# Mutating an antibody Fv against excinuclease ABC subunit C

The starting design is an antibody Fv modelled against the C-terminal helix, tail and nearby strands of its target, excinuclease ABC subunit C from Bacteroidota, possibly a single domain of that protein.

Target: MFSTYIIYSQTADKYYVGSSSNPEDRLKKHRNKNKGFTNQASDWEFVFQKSFEDKSHALSYEREIKSWKSRKKIEKLIVESAKISG

Starting design: VH: EVQLVESGGGLVQPGGSLRLSCVASGLTGSNSLLSWVRQAPGKGLEWVSAILLPPNLIYYSDSVKGRFTISRDSSMNTLYLQMDSLRVEDTAVYFCARLLYSSPDESGPKTILADYWGQGTLVTVSS VL: QSVVTQPPSVSAAPGQKVTISCSGGSFGFGRSGVSWYQQLPGTAPKLLIYDNSQRPSGIPDRFSGSKSGTSATLDITGLQTGDEADYYCGTSEDDGVHLVFGGGTKLTVL

All structures here are computed, so every effect on binding is a prediction rather than a measurement. Binder residues are labelled HC (heavy chain) or LC (light chain) and numbered sequentially along each chain.

In CDR-H2, HC P55 rests against target Y8, Y15, V47 and I78, and HC P54 against target E45 and V47. HC L52 covers target I78, V79 and A82, while HC L57 meets target E75. From CDR-H1, HC L33 touches target V79 and HC T28 hydrogen-bonds to the backbone of target S85. CDR-H3 places HC R98 on target I84, HC Y101 on target V79 and E80, and HC K110 on target E80, with a hydrogen bond to its backbone.

## Round 1

What happens when CDR-H2 takes the mutation HC Y59R?

Prediction: The variant is expected to bind far worse than the start. The tyrosine only grazes target V79, yet with arginine the Fv has no reliable placement. A positive charge may be poorly tolerated beside this nonpolar patch.

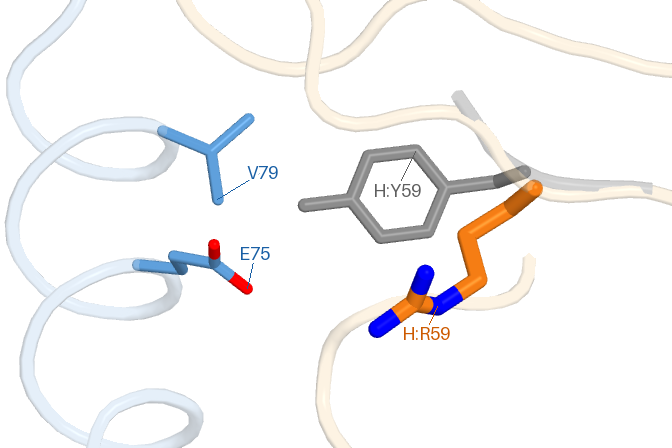
HC Y59R laid onto the earlier pose near target E75 and V79, with the old side chain gray, the new one orange and target residues blue. In every panel, a dashed line is a polar contact in that particular model; the text counts only contacts that most of the models share.

## Round 2

How does the starting design respond to HC P55I?

Prediction: Modelled binding is reduced. The proline nestles among target Y8, Y15, V47 and I78, whereas isoleucine leaves the pose uncertain. Both are nonpolar, so proline's compact ring or its restraint on the loop probably matters.

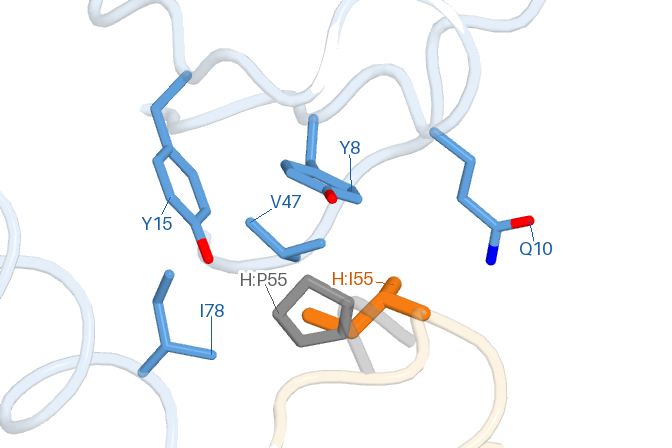
HC P55I beside target Y8, Q10, Y15, V47 and I78.

## Round 3

What does removing a hydroxyl through HC Y101F do?

Prediction: This design is predicted to bind better, and the mutation is kept. Both CDR-H3 rings lie against target V79 and E80, so the contacts alone do not explain the gain. Phenylalanine may be easier to bury beside the valine.

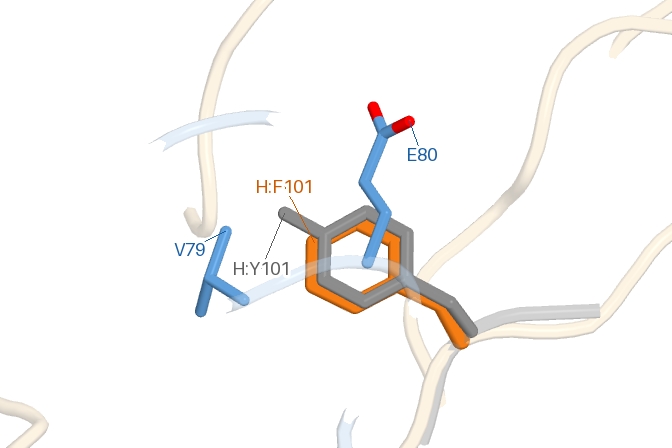
HC Y101F with target V79 and E80.

## Round 4

What follows from HC N31Y in CDR-H1?

Prediction: Computed binding is greatly reduced relative to the best design so far. The asparagine brushes target F46, V47, A82 and K83, and tyrosine yields no dependable pose. There may be too little room for a ring.

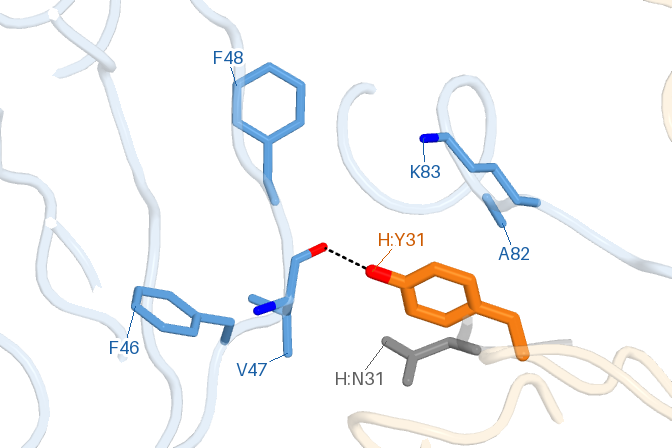
HC N31Y near target F46, V47, F48, A82 and K83.

## Round 5

How do HC T28G, S30L, P54H and F101P fare together?

Prediction: The combination is expected to bind much worse. HC G28 loses the hydrogen bond to target S85, and HC L30 trades a bond to the target K83 backbone for packing against target I84 and S85. HC H54 lets go of target E45 and V47, while HC P101 keeps target E80 but loses V79.

Elsewhere, HC L33 leaves target V79 and HC L52 leaves target A82, although the LC D94 backbone gains a hydrogen bond to target K76. Lost nonpolar packing is a plausible cause, but no single mutation can be blamed.

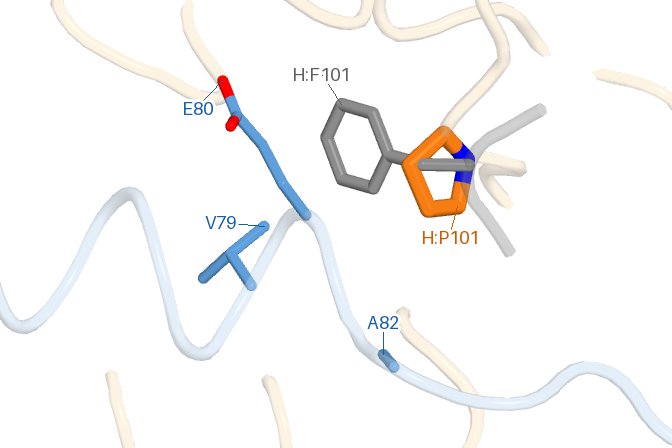
HC F101P with target V79, E80 and A82.

## Round 6

What is the effect of HC S32H in CDR-H1?

Prediction: Modelled binding is improved, making this the best design so far. Serine has no lasting contact, whereas histidine lies against target K83 and hydrogen-bonds to its backbone. The larger polar side chain appears to span a gap to the tail.

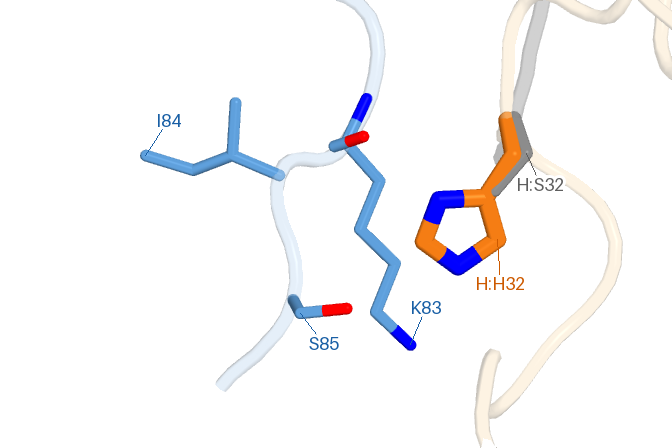
HC S32H beside target K83, I84 and S85.

## Round 7

What about HC P54L in CDR-H2?

Prediction: The variant is predicted to bind worse. Leucine retains proline's contacts with target E45 and V47. However, HC N31 loses its backbone hydrogen bond with target K83, HC H32 stops packing there, and HC L100 leaves target I84. Replacing the proline may disturb how the other loops meet the tail.

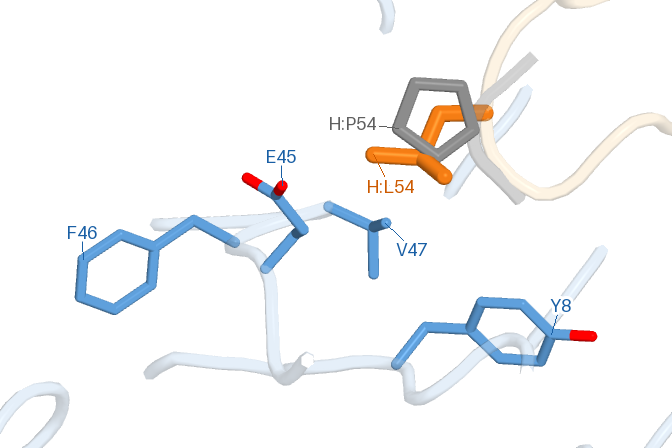
HC P54L with target Y8, E45, F46 and V47.

## Round 8

What comes of combining HC L27Y, L52Y, P55D and L100E?

Prediction: Computed binding is sharply reduced, and no trustworthy pose emerges. HC L27 has no stable contact to lose, but HC L52 and P55 cover the patch around target I78, and HC L100 meets target I84. Added bulk and charge probably suit these nonpolar surfaces poorly, though the effects cannot be separated.

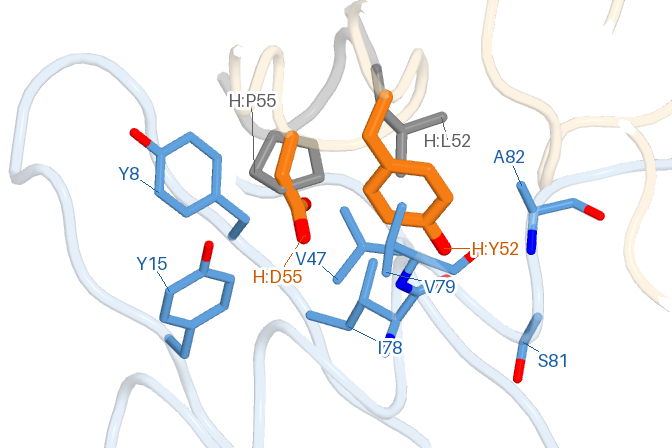
HC P55D and L52Y laid onto the earlier pose near target Y8, Y15, V47, I78, V79 and A82.

## Round 9

How does the design respond to HC H32V, L33M, P55Q and R98T?

Prediction: It is expected to bind far worse, and its placement becomes uncertain. Beforehand, HC H32 and R98 hydrogen-bond to the target K83 backbone, HC L33 touches target V79, and HC P55 sits by target Y8 and Y15. Valine's side chain cannot hydrogen-bond, threonine lacks arginine's reach, and glutamine is polar and flexible, so several anchors may fail together.

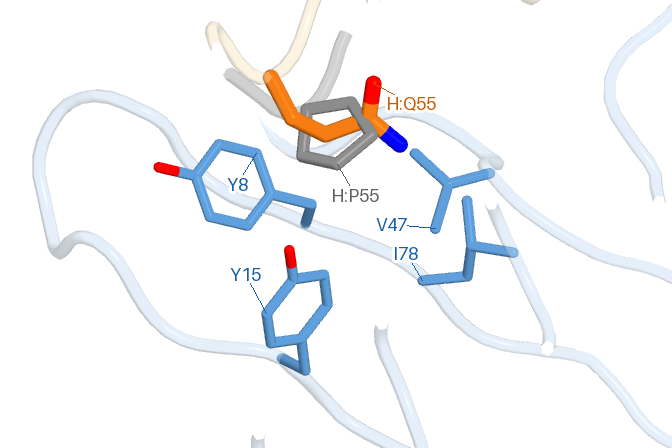
HC P55Q beside target Y8, Y15, V47 and I78.

## Round 10

What do HC G26N, L27V, L33M and R98I do as a set?

Prediction: Modelled binding is greatly reduced. HC N26, like the glycine, makes no lasting contact, HC V27 now skims target I84, and HC M33 still meets target V79. HC I98 keeps the packing against target I84 but loses arginine's bond to the target K83 backbone, and HC H32 no longer packs against that lysine. A looser hold on the tail may be responsible, although no mutation is isolated.

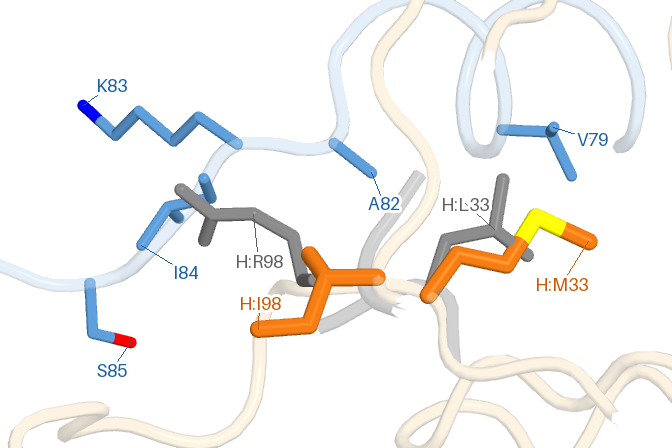
HC R98I and L33M with target V79, A82, K83, I84 and S85.

## Round 11

What happens with HC L52M, P54Y, F101G and K110I?

Prediction: This variant is predicted to bind much worse and has no reliable pose. The replaced residues cover target E45 and V47 on the strand, I78 to E80 on the helix, and A82. Glycine removes a ring from the helix and tyrosine may crowd the strand, but their individual roles are unresolved.

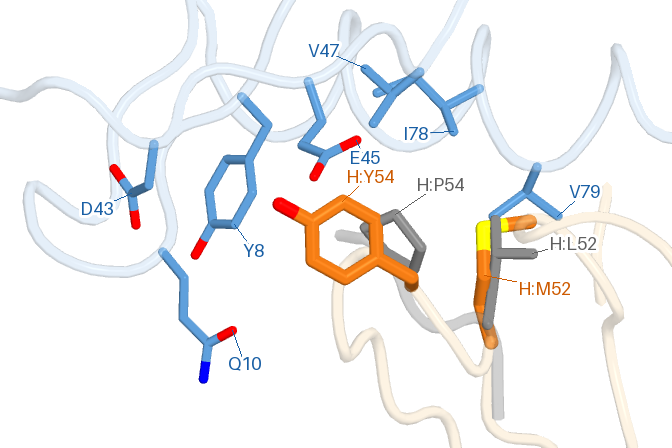
HC P54Y and L52M near target Y8, E45, V47, I78 and V79.

## Round 12

How do HC L100A and K110P fare alongside LC D94N and G96D?

Prediction: Computed binding is improved, and all four mutations are carried forward. HC A100 still touches target I84, and HC P110 still touches target E80. Neither CDR-L3 position makes a stable contact before or after.

The pose shifts, letting the HC F101 backbone hydrogen-bond with the backbones of target A82 and I84, and HC R98 with target S85. HC N31 gives up its backbone bond with target K83, HC H32 its packing there, and HC L52 its contact with target A82. The new backbone pairing may outweigh these losses, but no one mutation can take the credit.

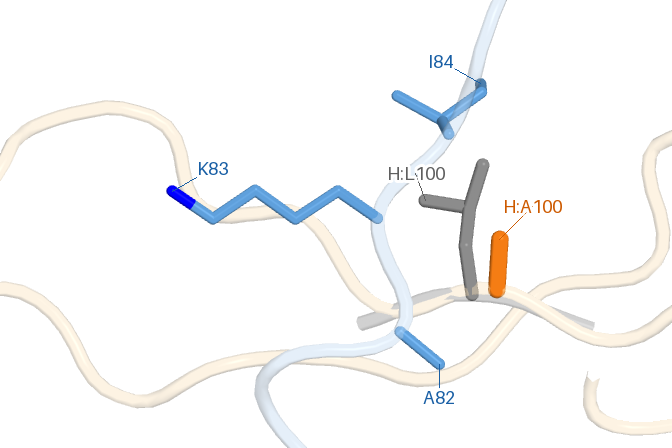
HC L100A beside target A82, K83 and I84.

## Round 13

What does HC L53Q do in CDR-H2?

Prediction: Modelled binding is essentially unchanged, so leucine stays. It only brushes target Q10, and glutamine makes no lasting contact, suggesting there is little to lose.

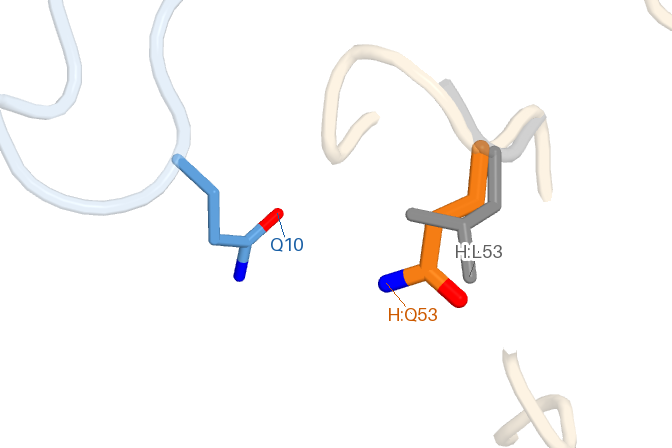
HC L53Q with target Q10.

## Round 14

What is the effect of HC N31A?

Prediction: The design is expected to bind far worse. Asparagine lightly touches target V47, S81 and A82, alanine grazes only V47, and HC P55 loses target I78. These small changes do not fully explain the drop. Since tyrosine also fares badly here, asparagine's size and polarity may help shape the loop.

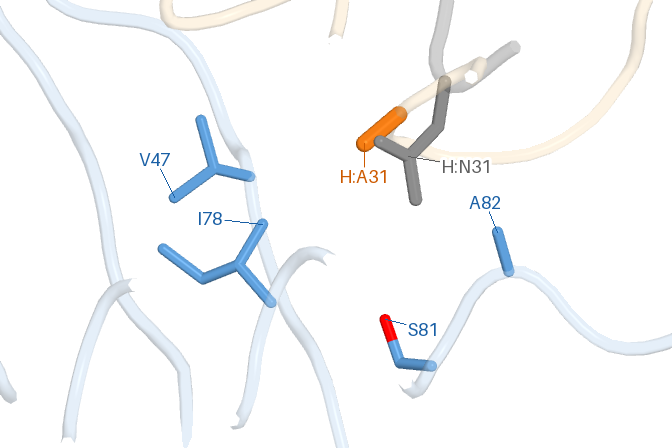
HC N31A near target V47, I78, S81 and A82.

## Round 15

What follows from HC A100V in CDR-H3?

Prediction: Computed binding is reduced. Valine keeps alanine's contact with target I84 and adds target K83, but HC L113 loses its packing against that isoleucine. In this pose, a branched side chain may crowd the tail.

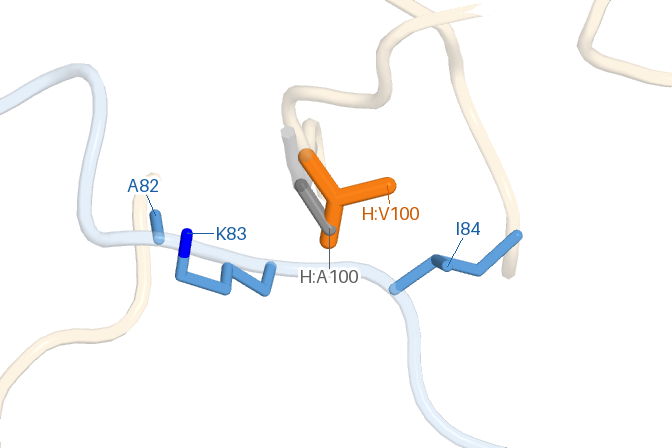
HC A100V with target A82, K83 and I84.

## Round 16

How do HC L53Y and D115E fare together?

Prediction: The variant is predicted to bind better, and both mutations are kept. HC Y53 rests against target Q10, which leucine only skims. HC E115 retains aspartate's contact with target I84, adds packing and a hydrogen bond to target S85, and bonds to the backbones of target S85 and G86.

The HC P55 backbone also gains a hydrogen bond to target Q10, though its packing against target I78 is lost, and HC R98 bonds to the target K83 backbone. Greater reach at either position could explain the gain.

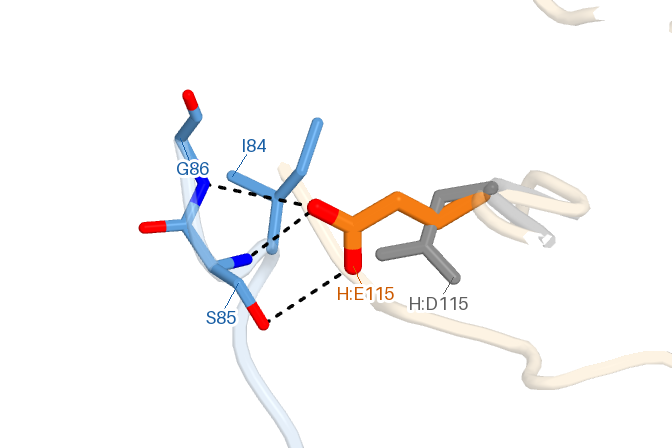
HC D115E beside target I84, S85 and G86.

## Which design is best overall?

The round 16 design is predicted to bind far better than the start, with a confidently modelled interface. It carries HC S32H, L53Y, L100A, Y101F, K110P and D115E, plus LC D94N and G96D.

Final design: VH: EVQLVESGGGLVQPGGSLRLSCVASGLTGSNHLLSWVRQAPGKGLEWVSAILYPPNLIYYSDSVKGRFTISRDSSMNTLYLQMDSLRVEDTAVYFCARLAFSSPDESGPPTILAEYWGQGTLVTVSS VL: QSVVTQPPSVSAAPGQKVTISCSGGSFGFGRSGVSWYQQLPGTAPKLLIYDNSQRPSGIPDRFSGSKSGTSATLDITGLQTGDEADYYCGTSENDDVHLVFGGGTKLTVL

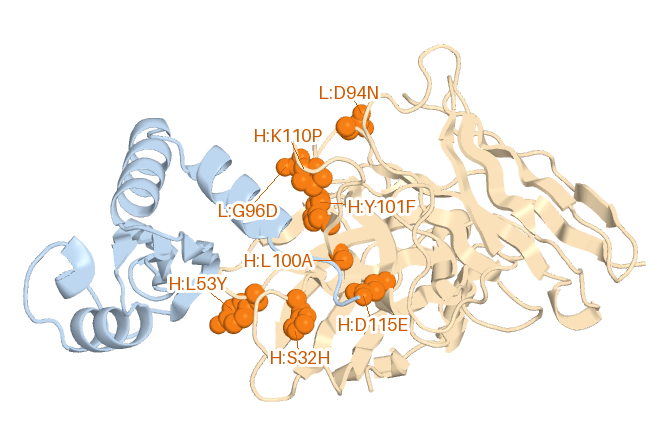
The whole final complex, with the target pale blue, the binder pale orange and side chains that differ from the start as orange spheres.

## What does this target want from a binder?

The predictions favor nonpolar cover for the helix around target V79, supplied by HC L33, L52, Y59 and F101 and LC V97. At HC 101, phenylalanine is preferred to tyrosine. Against the strands bearing target Y8, Y15 and V47, they favor the compact prolines HC P54 and P55.

Along the tail, they favor hydrogen bonds to the target backbone, made by the HC F101 backbone and the long polar side chains of HC R98 and E115, while HC A100, HC L113 and LC Y50 surround target I84. Histidine is preferred to serine at HC 32, although its packing does not survive the pose shift. HC Y53 and E115 are supported only as a pair.

The predictions argue against replacing either CDR-H2 proline, putting arginine at HC 59, or enlarging HC A100 to valine. They also favor keeping HC N31, which shows that a residue with only light contacts can still matter greatly.